The target is a nuclear transport factor 2 family protein from Stappiaceae.

Target sequence: MALPSVSPVFALPWRCSLHDNVKEHGNRMRNRRQILLAASMLPLVPTALCASTGPGTDLEDRSAINHLLNEYCRTLDAGLISECAALFEDAEFSIEGVATVQGRQGIMKLFSGTILYEDGTPKTKHVLTNIDISVATNRQTAVASSYLTVLQQVEDLPLQPIFSGSYADTFSKKTGSWMFASRVVSAPIFGDMSRHLTNPPK

Starting minibinder: SAEGLTKRQLMTRFKWMLYLIFNGLIGSGKEAVKENAKYFDKEMKEEVLKEVKEYKEETKKEEDEEAREEKLKNFDELEEIVKKAN

The predicted pose of the binder on its target:
Amino acid sequence: MALPSVSPVFALPWRCSLHDNVKEHGNRMRNRRQILLAASMLPLVPTALCASTGPGTDLEDRSAINHLLNEYCRTLDAGLISECAALFEDAEFSIEGVATVQGRQGIMKLFSGTILYEDGTPKTKHVLTNIDISVATNRQTAVASSYLTVLQQVEDLPLQPIFSGSYADTFSKKTGSWMFASRVVSAPIFGDMSRHLTNPPK
Amino acid sequence: SAEGLTKRQLMTRFKWMLYLIFNGLIGSGKEAVKENAKYFDKEMKEEVLKEVKEYKEETKKEEDEEAREEKLKNFDELEEIVKKAN
């Protein structure tokens, strides 16, 4: 039988499982409501829930930005380095006091030393905490701050933290879609990165 | 800025710079190296120069001649910056 990598498992079932949880919940709810409305075919007055623009609008922006934060973590943990790099197509990525890279090519070089194991992943979990998102009043720019912890479990070793740091992020809205504008990594603390990076910092 | 950083924080920044140079982010971080190196004591300089030597030895094994020569040049420049620092 084909290996998981042959059946584009990371493209279909992993995404489908994650998106199914989100899509199924949201899709089922909207689909059931649409089916019920279509079945009745009544001209319904929009509810106050649909008319809420302030909190819902702000929640939509925060949700989109939170998705970008999560996509960074998801793509790296899936070994999808080029997809992670695409998140920064028009962005600057800095390690404070160390280096600044630009765009997709910069990110590709930044993560070029990542060890990918037999399942195509680095066997890590990038975990964001202490997340604070602030959207500008014009809704065209935003900032976020967070802490990052990278956990790893490889064969014959316990689950362990291998990296910690802080993110300072900025975002801009282009053609209706939020995008990273910059990320600064600060206060890095290394654990044992020898199973995550080729020739790691000691 | 590098003012007020602990020795551990300074060494972490520098070790990241070495790793990035080794992986082809050449030309990045020279100003950061100069700024960080201002705060190195003798022991930190010795540790840094030892790690540079180790990366240079590993770099000599690279088969791509152009990449190898470019990386070694950048490590040599970095070595000089650290040696000349206060």

All structures and outcomes here come from computation, and none was measured experimentally.

Problem: Would G24I with S28D leave the binder holding the target any differently from the starting design?

Solution: Yes, far more weakly, by prediction. In helix 1, I24 presses against target K109 and L110, where glycine only grazed K109. In the following loop, D28 gives up serine's faint contact with target A99 and T100. Binder W16 also leaves target V98 and F163, so the added bulk may unseat the helix. The start remains the incumbent.

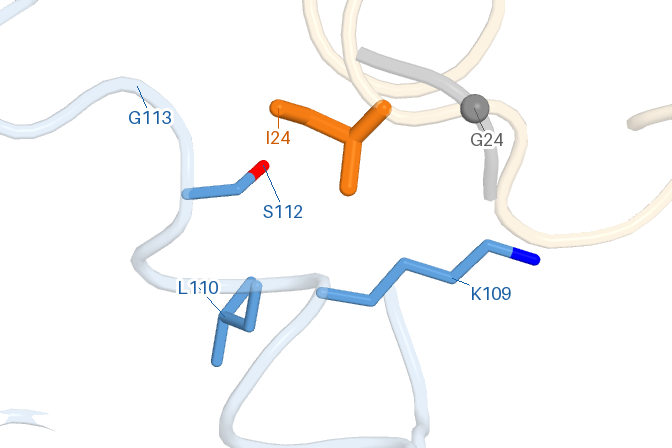
G24I near target K109 and L110, with the old side chain gray, the new one orange and target residues blue. Each close-up shows one of several predicted models, with close polar atoms joined by dashes; a bond that most other predictions lack is treated as absent in the text.

Problem: Is the K15Q, E69K variant predicted to bind more tightly than the incumbent?

Solution: Yes, and both mutations carry forward. In helix 1, K15 lay against target K202 and hydrogen-bonded to its backbone, while Q15 only brushes P201 and K202. Removing a positive charge beside a lysine may help, but E69K, away from the interface in helix 4, cannot be ruled out.

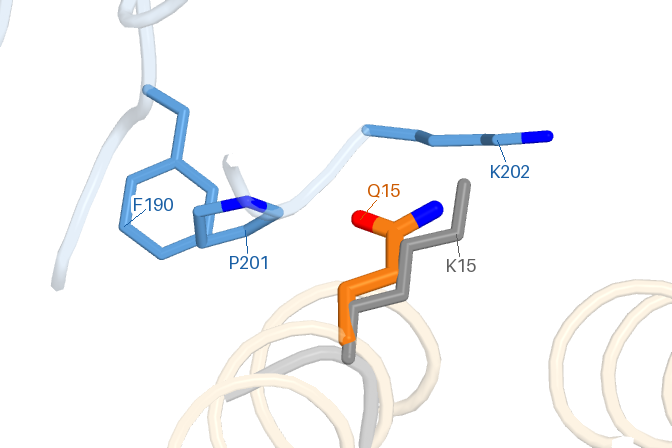
K15Q beside target P201 and K202.

Problem: Is predicted binding lower or higher after W16Q and F22T?

Solution: Lower. In helix 1, W16 covered target I95, F163, V185, P188 and F190, whereas Q16 reaches V98, F190 and P201. Further along, T22 retains little of phenylalanine's contact with target N199. Small polar side chains probably cover these surfaces less well than rings.

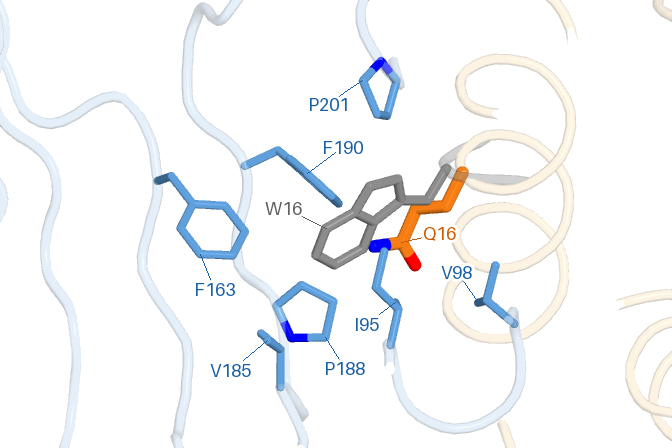
W16Q among target I95, V98, F163 and F190.

Problem: Do R13Y and Q15M leave binding intact?

Solution: No, they greatly impair predicted binding, and no reliable placement emerges. In helix 1, R13 had rested on target G97 and V98 and hydrogen-bonded to the E96 backbone. Tyrosine may be a poor substitute for that flexible donor, though methionine's share is unknown.

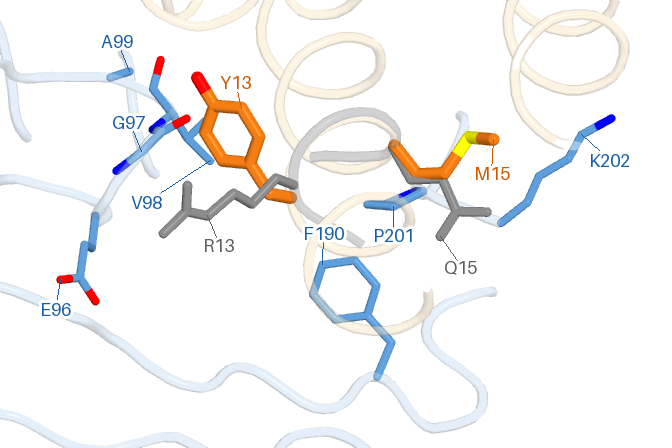
R13Y and Q15M laid onto the earlier pose, near target E96, V98 and K202.

Problem: Should G29N be avoided?

Solution: No, it boosts predicted binding and joins the incumbent. This loop residue extends its light contact from target V98 to A99 as well. Binder N23 gains hydrogen bonds to the backbone and side chain of target N199, while binder L25 loosens from target V101 and K109. The benefit may be indirect, through a reshaped loop.

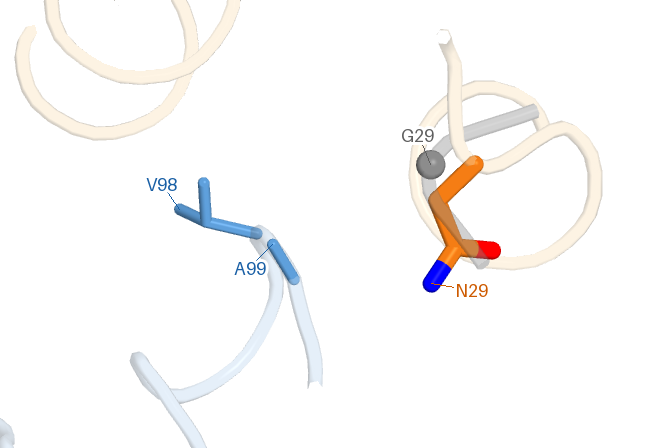
G29N beside target V98 and A99.

Problem: Would R13Y with L20F likely compromise the binder's hold?

Solution: Yes, severely, in the model. Y13 trades arginine's bond to the target E96 backbone for one to P188. In helix 1, F20 leans on target V98 and L110, which leucine only skimmed. The binder shifts and its W16 leaves target I95 and F163, suggesting that the new rings displace a better fit.

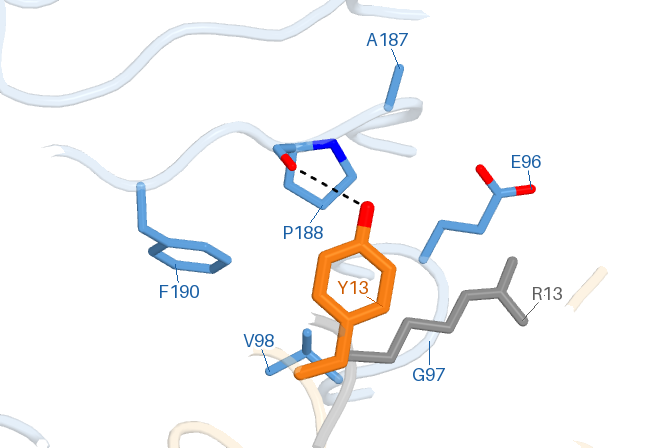
R13Y among target E96, V98, P188 and F190.

Problem: Would T12L, Q15F, Y19N and N29V make the binder bind any differently from the incumbent?

Solution: Yes, it is predicted to bind more weakly. In helix 1, Y19 lay along target L197, N199, P200 and P201, but N19 offers only a hydrogen bond to the T198 backbone. As the binder moves, F15 swaps target K202 for W14, L12 keeps F190 but loses P188, and V29 settles on A99. Losing the ring at 19 is one plausible cause.

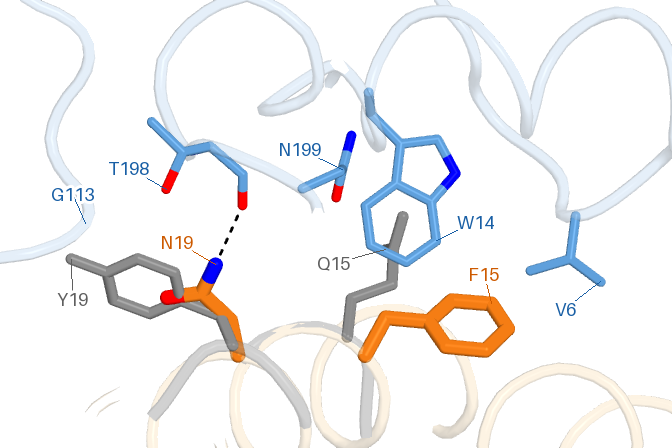
Y19N and Q15F near target W14, T198 and N199, with the old binder laid onto the new pose.

Problem: Is the I26G variant expected to bind more tightly than the incumbent?

Solution: No, predicted binding is much weaker. From the loop, I26 rested on target A99 and V101, which glycine cannot reach. The binder shifts, and its N23 loses the bonds to target N199. This lone mutation suggests that the branched hydrophobic side chain anchors the loop.

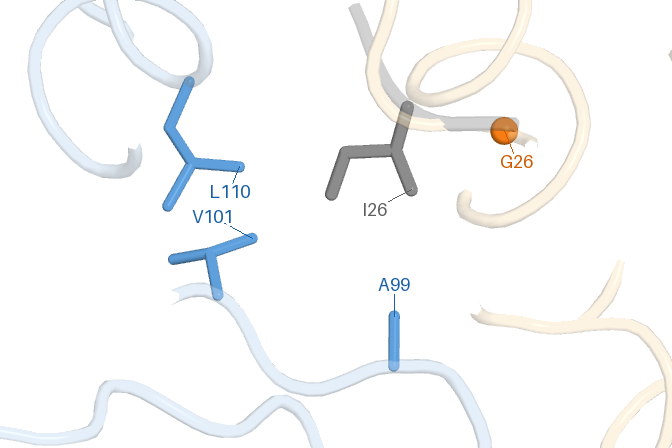
I26G near target A99, V101 and L110.

Problem: Is computed binding lower or higher after R13I, L20K, A32M and N36Q?

Solution: Far lower, with no dependable arrangement of the complex. I13 cannot donate arginine's hydrogen bond, and K20 brings charge to a hydrophobic spot. In helix 2, A32 touched target V98 and N36 bonded to the G97 backbone, so longer replacements might crowd the site. No single culprit can be named.

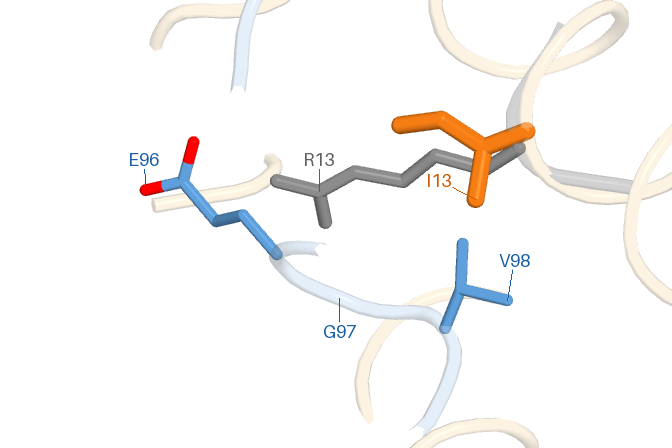
R13I laid onto the earlier pose, beside target E96, G97 and V98.

Problem: Does T12Q leave binding intact?

Solution: Yes, predicted binding is essentially untouched, and the incumbent stays. Q12 keeps target F190 but releases P188. Binder R13 loses its bond to target E96, and binder W16 leaves target I95 and F163, so those contacts appear individually dispensable.

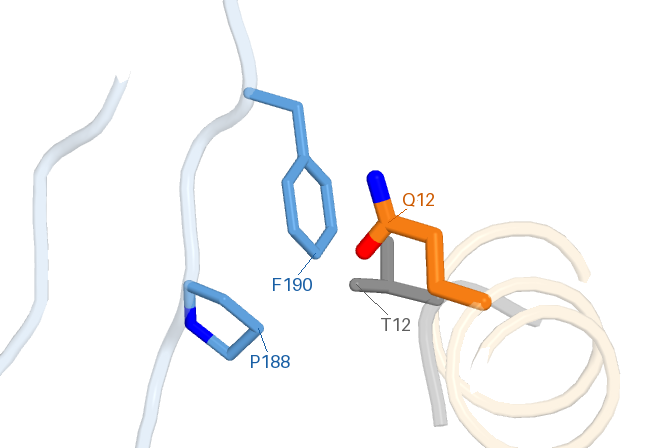
T12Q beside target P188 and F190.

Problem: Should W16L with L20V be avoided?

Solution: Yes, predicted binding drops sharply, and the model cannot place the binder with certainty. W16 had spanned target I95, V98, F163 and F190, with L20 lightly meeting the same region. Both replacements are hydrophobic but smaller, suggesting that size and shape matter too.

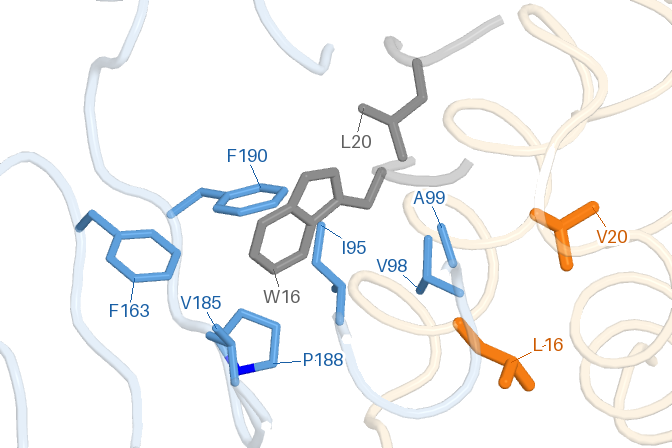
W16L and L20V laid onto the earlier pose, near target I95, V98, F163 and F190.

Problem: Would W16Y, G24I, I26Y and Y55K likely compromise the hold?

Solution: Yes, the predicted loss is large, and no trustworthy complex forms. The mutations shrink the ring at 16, add bulk at 24 and alter the loop anchor at 26. In helix 3, they also put lysine where tyrosine met target K202, inviting repulsion. Any of these could contribute.

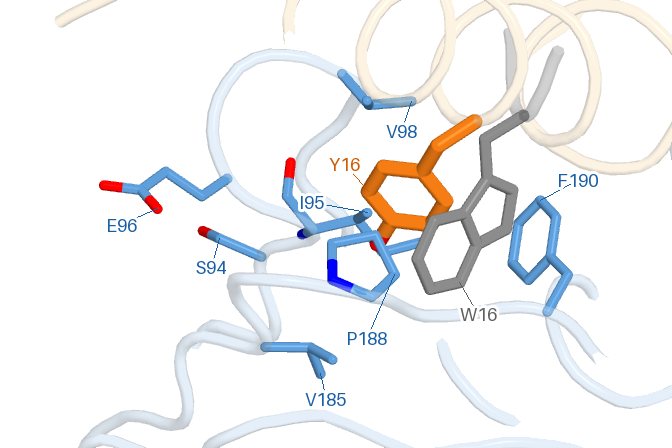
W16Y laid onto the earlier pose, near target I95, V98 and F190.

Problem: Would R13S, Q15H, Y19F and A32K change how the binder holds the target?

Solution: Yes, it is expected to hold far more weakly, with its position uncertain. Serine shortens the reach toward target E96, lysine enlarges a small residue beside V98, and histidine replaces the glutamine that met K202. F19 keeps a ring without the hydroxyl, but cannot be judged separately.

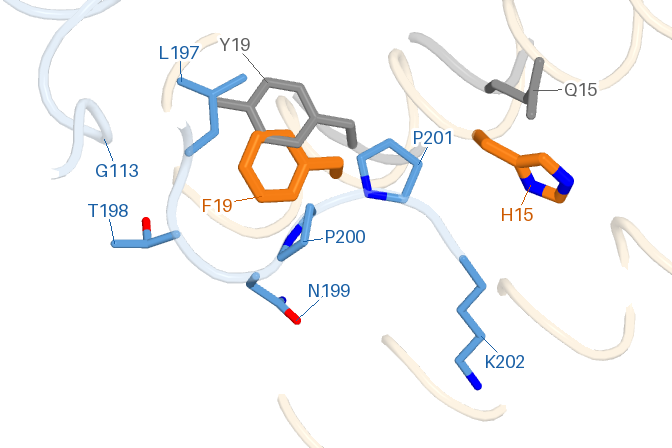
Y19F and Q15H near target L197, N199, P200, P201 and K202.

Problem: Is the R13I, N23Q, N29K, Y55F variant predicted to bind more tightly than the incumbent?

Solution: No, much more weakly, without a credible docked position. Besides removing R13, it lengthens N23 in helix 1, which may spoil the bonds to target N199. It also replaces the helpful N29 and takes the hydroxyl from Y55, leaving the cause unresolved.

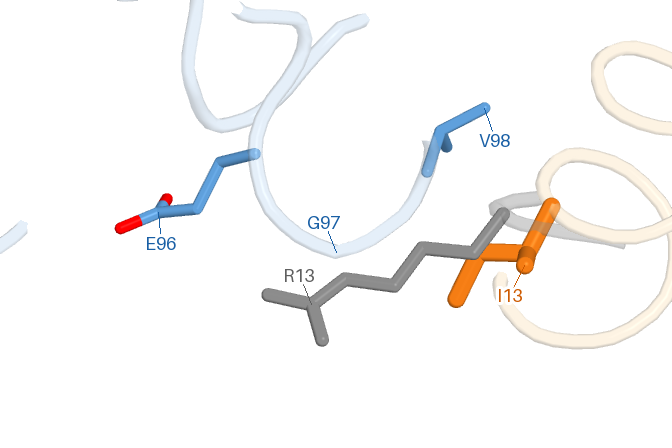
R13I beside target E96, G97 and V98.

Problem: Is predicted binding lower or higher after T12Q and I81L?

Solution: Neither, so the incumbent stands. Q12 again keeps target F190 while binder R13 loses its bond to target E96. Position 81, in helix 4, has no lasting target contact with either residue.

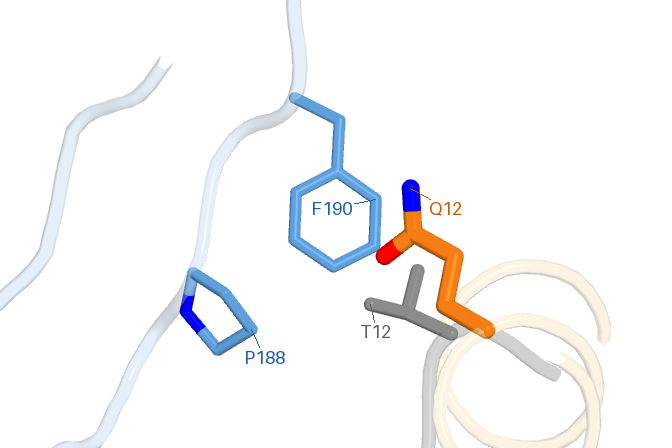
T12Q next to target P188 and F190.

Problem: Do T12Q, L25G, S28V and R68K leave binding intact?

Solution: Yes, they improve predicted binding, and all join the incumbent. In the loop, L25 had skimmed target K109, L110, S112 and G113, whereas G25 only grazes K109. Q12 keeps target F190, while V28 and helix 4's K68 stay clear of the target. The binder shifts, its W16 moves from target I95 and V98 toward M193 and L197, and its N23 backbone bonds to target S112. Since T12Q alone was neutral, a reshaped loop is a plausible but unisolated cause.

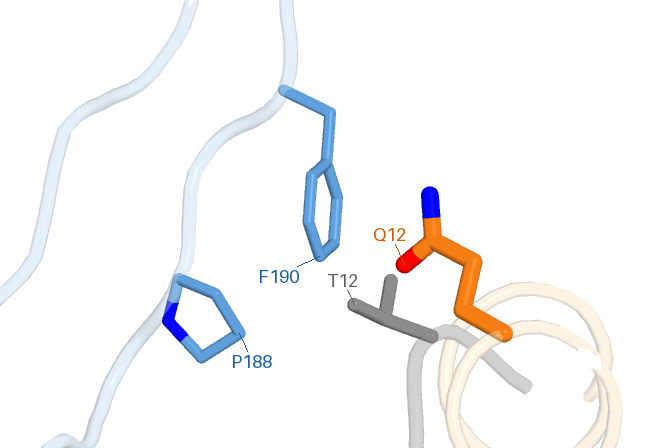
T12Q near target P188 and F190.

Problem: Should R13A, Q15E, Y19M and A32R together be avoided?

Solution: Yes, predicted binding falls steeply. A13 loses target V98, E15 leaves K202 despite its opposite charge, and M19 keeps only L197 of tyrosine's partners. R32 gains target V98, A99 and a hydrogen bond to T100, which apparently cannot compensate as the binder shifts and its I26 leaves target V101.

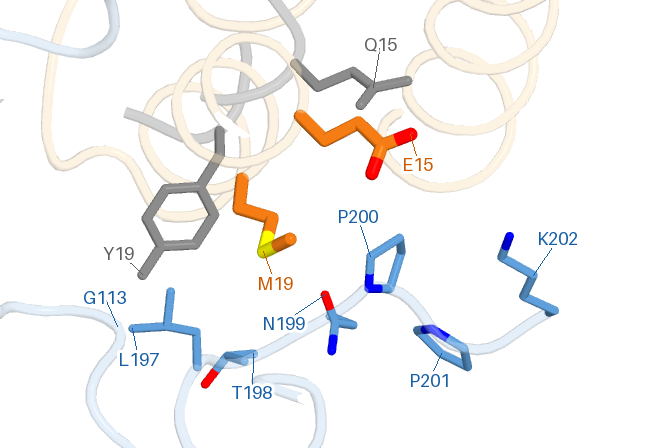
Y19M and Q15E near target L197, N199, P201 and K202.

Problem: Would Y19W likely compromise the hold?

Solution: Unlikely; the predicted hold stays about the same, and the incumbent keeps its tyrosine. W19 retains target L197 and exchanges N199, P200 and P201 for G113 and a hydrogen bond to the T198 backbone. Another large ring seems able to serve here through different contacts.

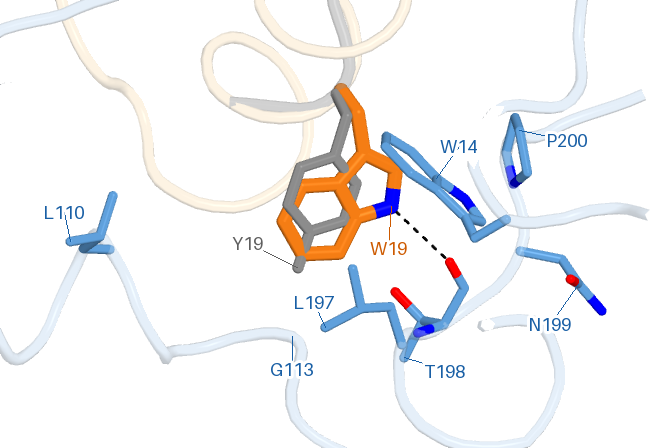
Y19W near target G113, L197 and T198, with the old binder laid onto the new pose.

The best design carries T12Q, K15Q, L25G, S28V, G29N, R68K and E69K. It is predicted to bind far better than the start, with a confidently modelled interface.

Final sequence: SAEGLTKRQLMQRFQWMLYLIFNGGIGVNKEAVKENAKYFDKEMKEEVLKEVKEYKEETKKEEDEEAKKEKLKNFDELEEIVKKAN

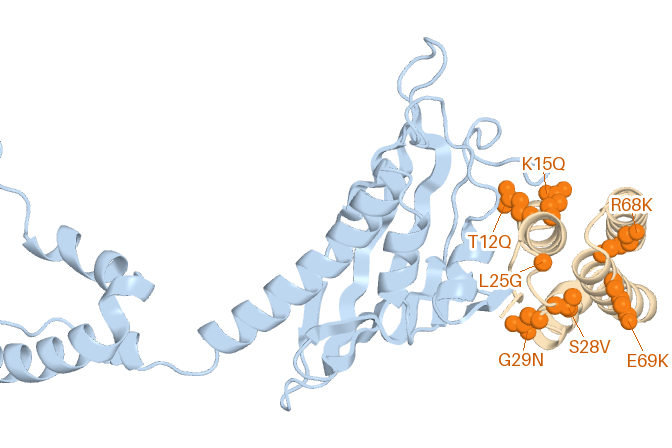
The final complex, with the target pale blue, the binder pale orange and side chains that differ from the start as orange spheres.

The predictions favor a binder whose first helix presents large aromatic residues: W16 against target F190, M193, L197 and P201, and tyrosine or tryptophan at 19 beside target L197. Hydrophobic I26 anchors the loop at target V101, K109 and L110, with N29 helping nearby. They also favor keeping R13 over target G97 and V98, a small A32 beside G97, and neutral Q15 near K202. Polar support comes from binder N36 bonding to the target G97 backbone, the N23 backbone bonding to target S112, and an untested salt bridge from E54 to target K202.

The clearest thing to avoid is stripping the side chain from position 26. Replacing R13, W16 or L20, enlarging G24 or A32, and removing the ring at 19 also accompanied predicted losses, though always alongside other mutations.